Minibinder design against a Sphingomonadaceae SCP2 domain

The target is an SCP2 domain-containing protein from Sphingomonadaceae.

Target sequence: MTMIFAGPQWIERIKELLARLVTENSDRLAGHHFSLSETFTSVPPDGGTSFWAARIEGGKVRFGDAPDPDADFALVAEQTAALPGAMLIYDGATEQMLKAANDHRRAMIAAGRMTIRVGSHKAPEPIMAVLRELHDSIAKETAV

Starting binder sequence: MDDDDDDDDDRLRLLFSPFGIALVVALLRAANGDPSSDSFEEVSLEEFDAAWKLIKKIMKKRKR

Co-folded model of the target and the binder:
């Protein structure tokens, strides 16, 4: 049994994983900054809203008390709209799996069920490496 | 240069993630002469499709 995507345990876990990854990579991250915000609506079982927001800076991470729509990467989505992507483990995924996930994401954006906001600050390579590991690590714990 | 052609590993799969799409959208906005550092914009379907097309092109070159 695993955590409900975007549920309270999942939110606590992704923050724990990110903090660990940032600490483990603090030297590589010291010269970089990046901020993220994800908000999920219609979260089981009560249909509530959950979020996490983080700022990585100086090889350290801080978590926000509110969603940050001006984060360098900000996502707002209905829980079920984001679920297929959240479950996908990218390590070893086939091109067909990656395409299907992206086709679904496009459909959710077109339907207004998912919104991605992006600023001008591009994620540096060390940040992208951390985000990849974060994603696959939490995805392994999200479903069975 | 041939750096993209020499990288034949799975790390490029990250480009298919929302983070990869976001990265490529940021690059495309910069290339189109939108230099505003304060601009935090929703990714449009047109931008999503352009980023996705570029990502697919990168991946096809790896497979050849």
């Amino acid at each position: 049994m695993t955590m409900i995507f975007a549920g309270p345990q999942w939110i606590e876990r992704i923050k724990e994983l990110l903090a660990r990854l940032v600490t483990e990579n603090s030297d590589r991250l010291a010269g970089h900054h990046f901020s993220l915000s994800e908000t999920f609506t219609s979260v089981p079982p009560d249909g509530g809203t959950s979020f996490w927001a983080a700022r990585i800076e100086g090889g350290k991470v801080r978590f926000g008390d509110a969603p940050d729509p001006d984060a360098d990467f900000a996502l707002v989505a209905e829980q079920t709209a984001a679920l297929p992507g959240a479950m996908l483990i990218y390590d070893g995924a086939t091109e067909q799996m990656l395409k299907a996930a992206n086709d679904h994401r496009r459909a959710m954006i077109a339907a207004g069920r998912m919104t991605i906001r992006v600023g001008s600050h591009k994620a540096p390579e060390p940040i992208m490496a951390v985000l990849r590991e974060l994603h696959d690590s939490i995805a392994k714990e999200t479903a069975v | 240069m041939d750096d993209d052609d020499d990288d034949d590993d799975d790390r490029l799969r990250l480009l298919f993630s929302p983070f990869g799409i976001a990265l490529v959208v940021a690059l495309l906005r910069a290339a189109n002469g939108d230099p505003s550092s304060d601009s935090f914009e929703e990714v449009s379907l047109e931008e999503f499709d352009a980023a996705w097309k570029l990502i697919k092109k990168i991946m096809k070159k790896r497979k050849r």

Every structure and outcome described here is a computed prediction of the interface, and none comes from an experiment.

The first variant, F19L, is predicted to bind about as well as the starting design, which stays on as the parent (the best design so far). F19, in the binder's second helix, lies in a hydrophobic patch formed by the target's L36, F73, M128 and L131. Leucine keeps the last three and exchanges L36 for F34, while binder V43 loses touch with target V118. The patch appears to need a sizeable nonpolar group, but not necessarily a ring.

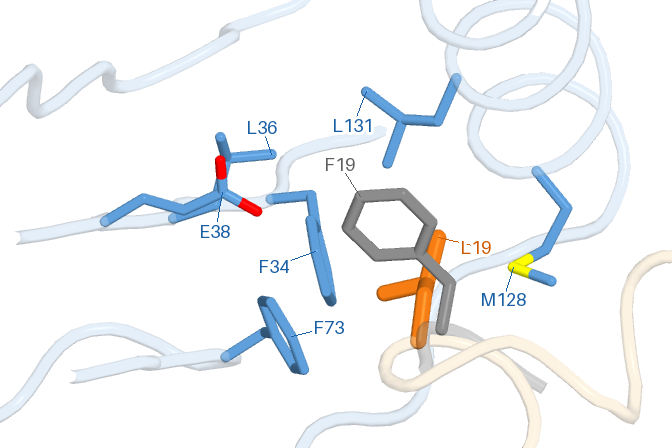
F19L among target F34, L36, F73, M128 and L131, with the old side chain in gray, the new one in orange and target residues in blue. These views use one predicted model apiece and draw its polar contacts as dashes; the text goes by what most predictions agree on, which may be fewer bonds.

L45Q is predicted to impair binding severely and is dropped. In the parent, L45 of the third helix rests against R106, I109 and A110 on a target helix. With glutamine, the binder can no longer be placed reliably on the target. A likely reason is that leucine fits this largely nonpolar surface, whereas a polar amide would give up water there and gain little in return.

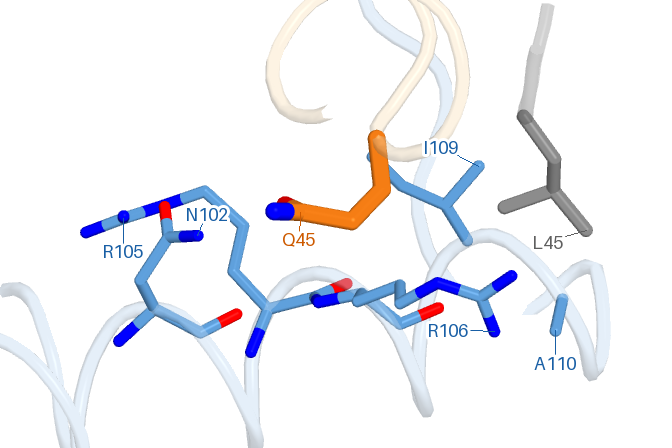
L45Q, with the variant laid onto the parent's pose, near target R106, I109 and A110.

The double substitution L23Y/K63R leaves predicted binding essentially unchanged, and the parent is kept. In the second helix, tyrosine lies against target K122 just as leucine does. Near the binder's C-terminus, K63 forms a salt bridge with target E95, but arginine makes no lasting contact despite having the same charge. That this passes without a penalty suggests the bridge contributes little.

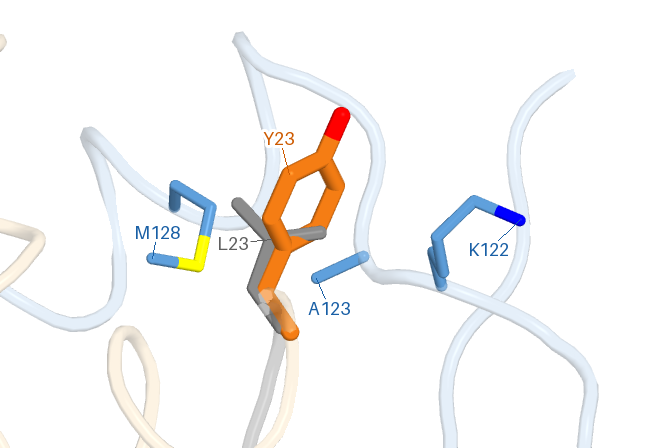
L23Y beside target K122, A123 and M128.

With L45Y, the design is predicted to bind more weakly, so leucine stays. Its contacts with target R106, I109 and A110 again give way to an uncertain binding pose, although the penalty is smaller than for glutamine. Tyrosine offers plenty of nonpolar surface, but it is long, flat and tipped with a hydroxyl. The two substitutions together suggest that this site selects for shape as well as hydrophobicity.

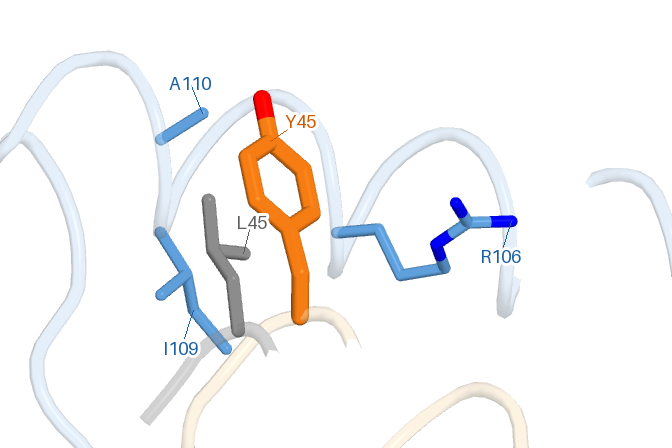
L45Y near target R106, I109 and A110.

A30G/E41D is level with the parent by the score and is not retained. Position 30, in the second helix, has no persistent target contact as either alanine or glycine. E41, in the loop between the second and third helices, hydrogen-bonds backbone to backbone with V118 on a target strand. Aspartate keeps that bond, as is reasonable for an interaction that uses no side-chain atoms.

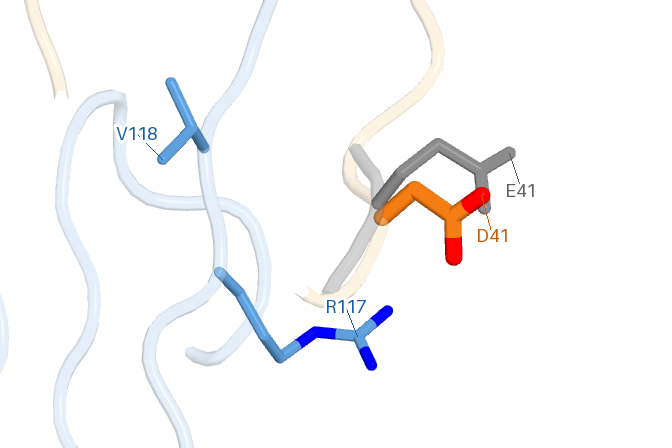
E41D alongside target R117 and V118.

W52S is predicted to improve binding and becomes the new parent. The tryptophan, in the third helix, leans on target K99 and N102. Serine gives up that packing and hydrogen-bonds to N102 instead. Two contacts also appear in the binder's first helix, where R13 reaches target Y90 and F16 reaches N102. A small hydroxyl may suit this polar stretch better than a large indole, and removing the bulk may let neighboring residues settle closer.

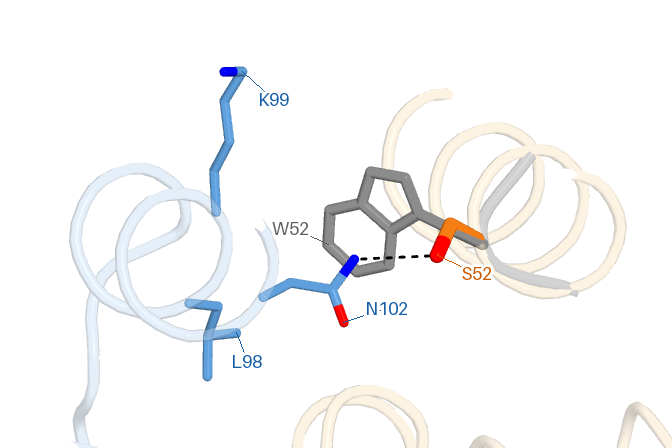
W52S near target L98, K99 and N102.

L27F/D49N is far inferior by the score and is discarded. In the parent, L27 of the second helix touches target K122, and D49 of the third helix both packs against target R106 and forms a salt bridge with it. The variant yields no dependable pose, so its contacts cannot be read. Asparagine removes the charge that pairs with R106, and phenylalanine adds bulk beside K122. Either could be responsible, and their effects cannot be separated here.

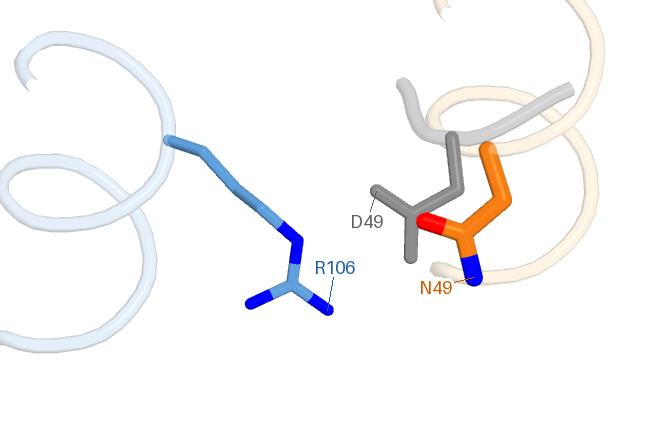
D49N, with the variant laid onto the parent's pose, beside target R106.

The variant carrying L14F is predicted to bind much more tightly, and it takes over as the parent, now with both F14 and S52. Leucine at this first-helix position reaches the target's M128 and R132. Phenylalanine keeps both and adds Y90, L131 and H135. The ring probably fills a hollow that leucine leaves partly empty, with aromatic neighbors in Y90 and H135 and aliphatic ones in M128 and L131. As this is the only substitution, the gain can be assigned to it.

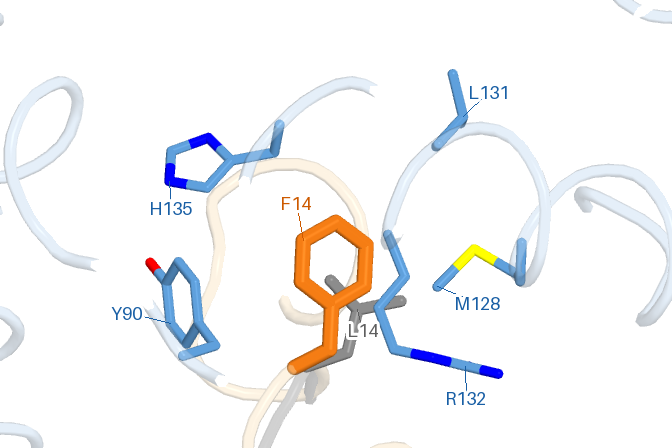
L14F among target Y90, M128, L131, R132 and H135.

F40M/E42Q makes no appreciable difference to predicted binding and is set aside. Both positions are in the binder loop that runs along the target strand. F40 contacts target D70, A71 and G119, and its backbone hydrogen-bonds to R117, whereas methionine only grazes V118. Glutamine at 42 keeps target T115 but loses the glutamate's contact with R117. The contacts do not explain why so much can be lost at no cost, though the result suggests that neither original side chain is essential.

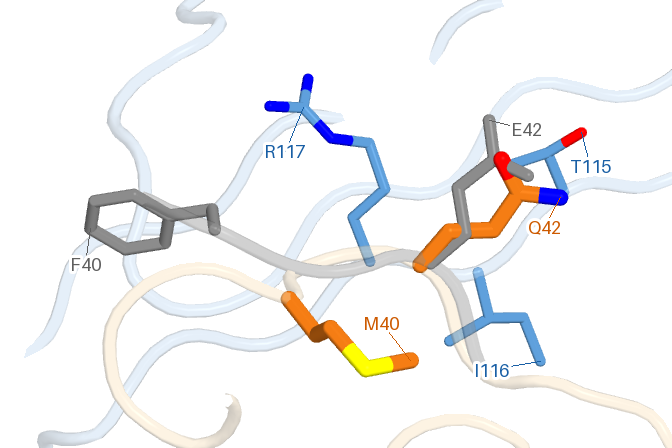
F40M/E42Q, with the parent laid onto the new pose, next to target T115, I116 and R117.

For F16L/F19M, predicted binding is again similar to the parent's, and neither substitution is adopted. Leucine at 16, in the first helix, keeps the contact with target L98 and the backbone hydrogen bond to R105, but does not reach N102. Methionine at 19 holds on to target F73, M128 and L131 and adds F34, much as leucine did. The salt bridge from binder K63 to target E95 disappears. Position 19 thus seems to accept quite different hydrophobic shapes.

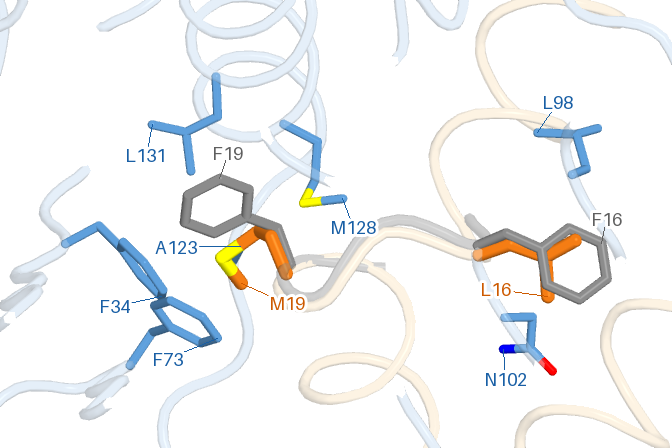
F16L/F19M with target F34, F73, L98, N102, M128 and L131.

F48Y is predicted neither to improve nor to impair binding, so the parent stands. F48, in the third helix, lies across target N102, R105, R106 and I109. Tyrosine preserves this packing and adds hydrogen bonds to N102, including its backbone, and to R105. New hydrogen bonds need not bring a net gain, because the groups involved could otherwise bond to water. The ring common to both residues probably does most of the work.

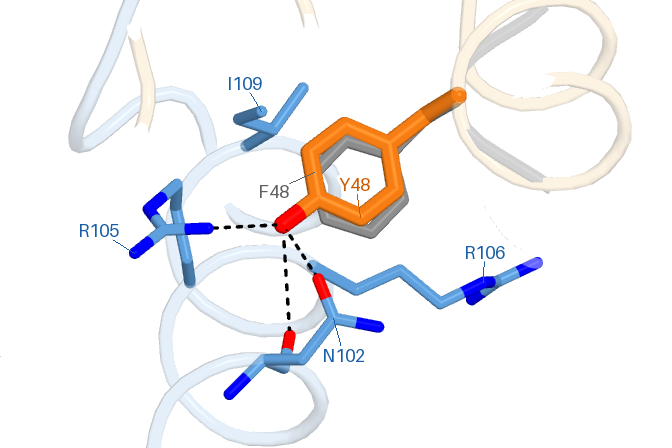
F48Y against target N102, R105, R106 and I109.

L27K/F40V is superior by the score, and both substitutions join F14 and S52 in the next parent. Lysine at 27 touches target K122 as leucine did, presumably through its aliphatic stem, since the charges are alike. Valine at 40 keeps target D70, G119 and the backbone hydrogen bond to R117, loses A71, and now packs against R117 and V118. Binder V25 also reaches V118, while the K63 bridge to target E95 is lost. A compact, β-branched residue may help the loop lie along the target strand, but neither substitution is tested alone, so the credit belongs to the pair.

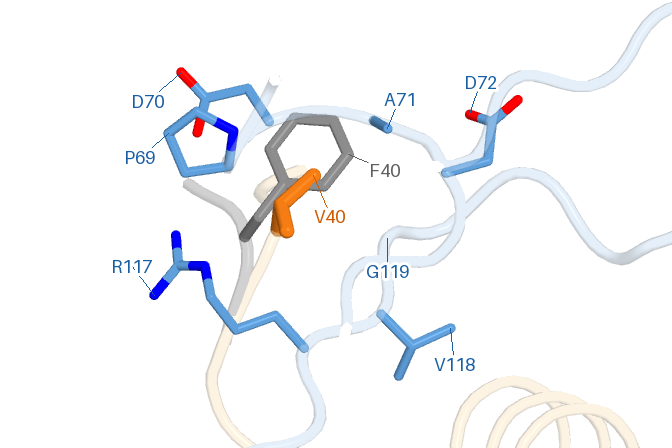
F40V among target D70, A71, R117, V118 and G119.

Combining D5A with F48Y gives a variant predicted to bind about as tightly as this parent, and it is not taken further. Position 5, in the acidic start of the first helix, makes no stable target contact with either side chain. Y48 repeats its hydrogen bonds to target N102 and R105 and retains the phenylalanine's packing. The hydroxyl therefore looks tolerated but unrewarded in a second background.

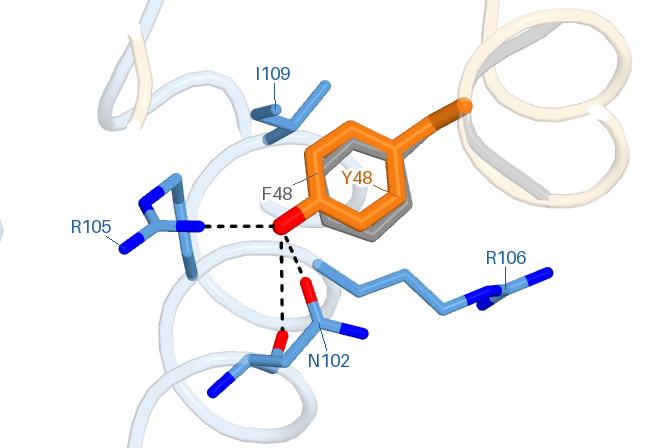
F48Y in the D5A/F48Y variant, with target N102, R105, R106 and I109.

F16L on its own has little effect on predicted binding, and phenylalanine is kept. This time leucine loses the packing against both L98 and N102 of the target, leaving only the backbone hydrogen bond to R105. That bond survives in both L16 variants, which suggests that the placement of the main chain matters more here than the ring.

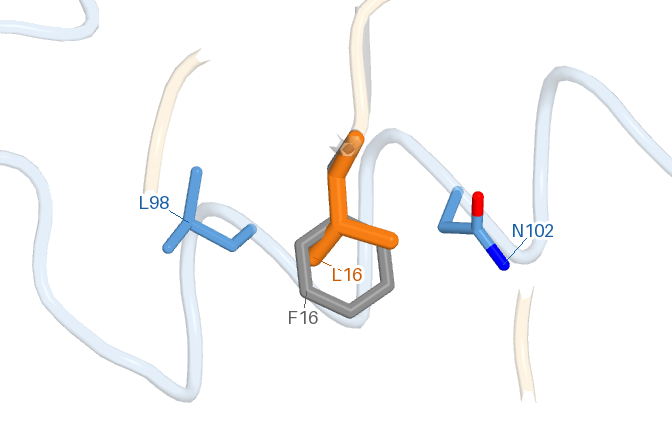
F16L near target L98 and N102.

D10E/A22W is predicted to bind far more weakly, and the parent is retained. In the first helix, glutamate at 10 remains close to the like-charged target D91 and loses the aspartate's contact with R132, which binder R11 now approaches with another like charge. A22, in the second helix, sits against target F73 and V118. Tryptophan keeps these, adds F34, D72, H121, K122 and A123, and hydrogen-bonds to the D72 backbone. Elsewhere, binder V43 regains target V118 and K63 regains its bridge to E95, while D49 stops packing on R106. The many new contacts around the tryptophan may reflect crowding of a space suited to alanine, although D10E could also contribute.

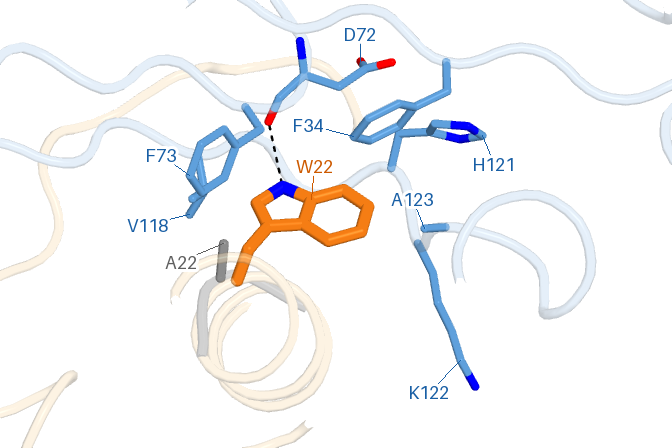
A22W among target F34, D72, F73, V118, H121, K122 and A123.

D10E/D49E comes out about equal to the parent by the score and does not replace it. E10 again stays near target D91 and loses R132, and binder R11 again moves close to R132. Binder R13 also loses target G92. E49 preserves both the packing and the salt bridge with target R106, so either acid seems to serve. Since D10E is tolerated here, A22W is the likelier cause of the previous variant's large loss.

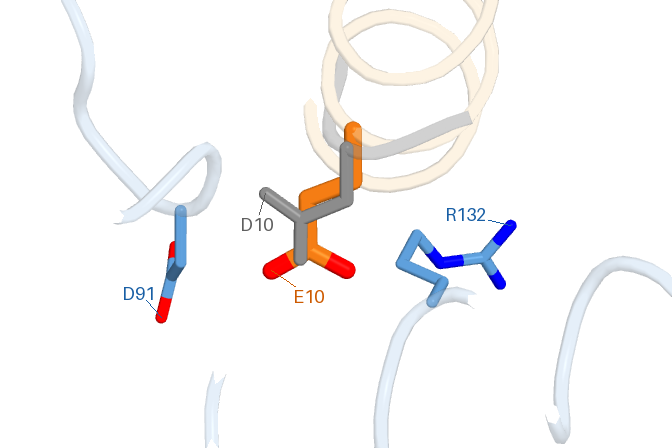
D10E near target D91 and R132.

The best design overall carries L14F/L27K/F40V/W52S. It is predicted to bind much more tightly than the starting design, and its interface is modelled with confidence.

Final binder sequence: MDDDDDDDDDRLRFLFSPFGIALVVAKLRAANGDPSSDSVEEVSLEEFDAASKLIKKIMKKRKR

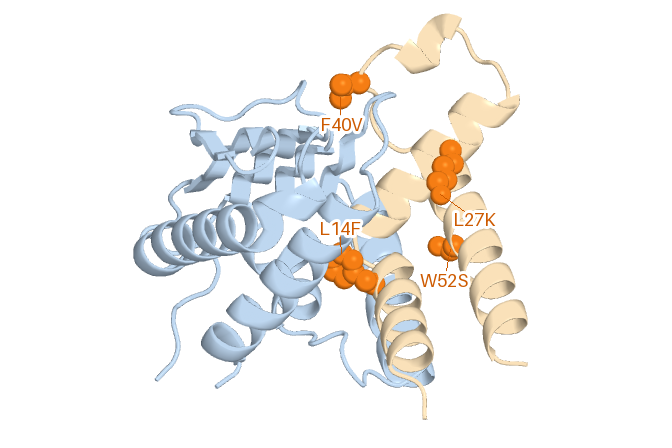
The whole final complex, with the target in pale blue, the binder in pale orange and the side chains that differ from the start as orange spheres.

Against this target, the predictions favor an aromatic ring at binder position 14, between target Y90, M128, L131, R132 and H135, and a hydrophobic residue at 19, where phenylalanine, leucine and methionine all serve. On the binder's third helix, they favor leucine at 45 against target R106, I109 and A110, phenylalanine or tyrosine at 48, and a small polar residue at 52 facing target N102. An acid at 49 keeps the salt bridge to target R106, though its importance is not isolated. The binder loop holds the target strand through backbone hydrogen bonds at 40, 41 and 43, with valine at 40 favored in combination with lysine at 27. Binder positions 5, 16, 23, 30 and 63 tolerate the substitutions tried. The predictions argue against glutamine or tyrosine at 45, the L27F/D49N combination and, probably, a bulky residue at 22, where a small side chain against target F73 and V118 looks the safer choice.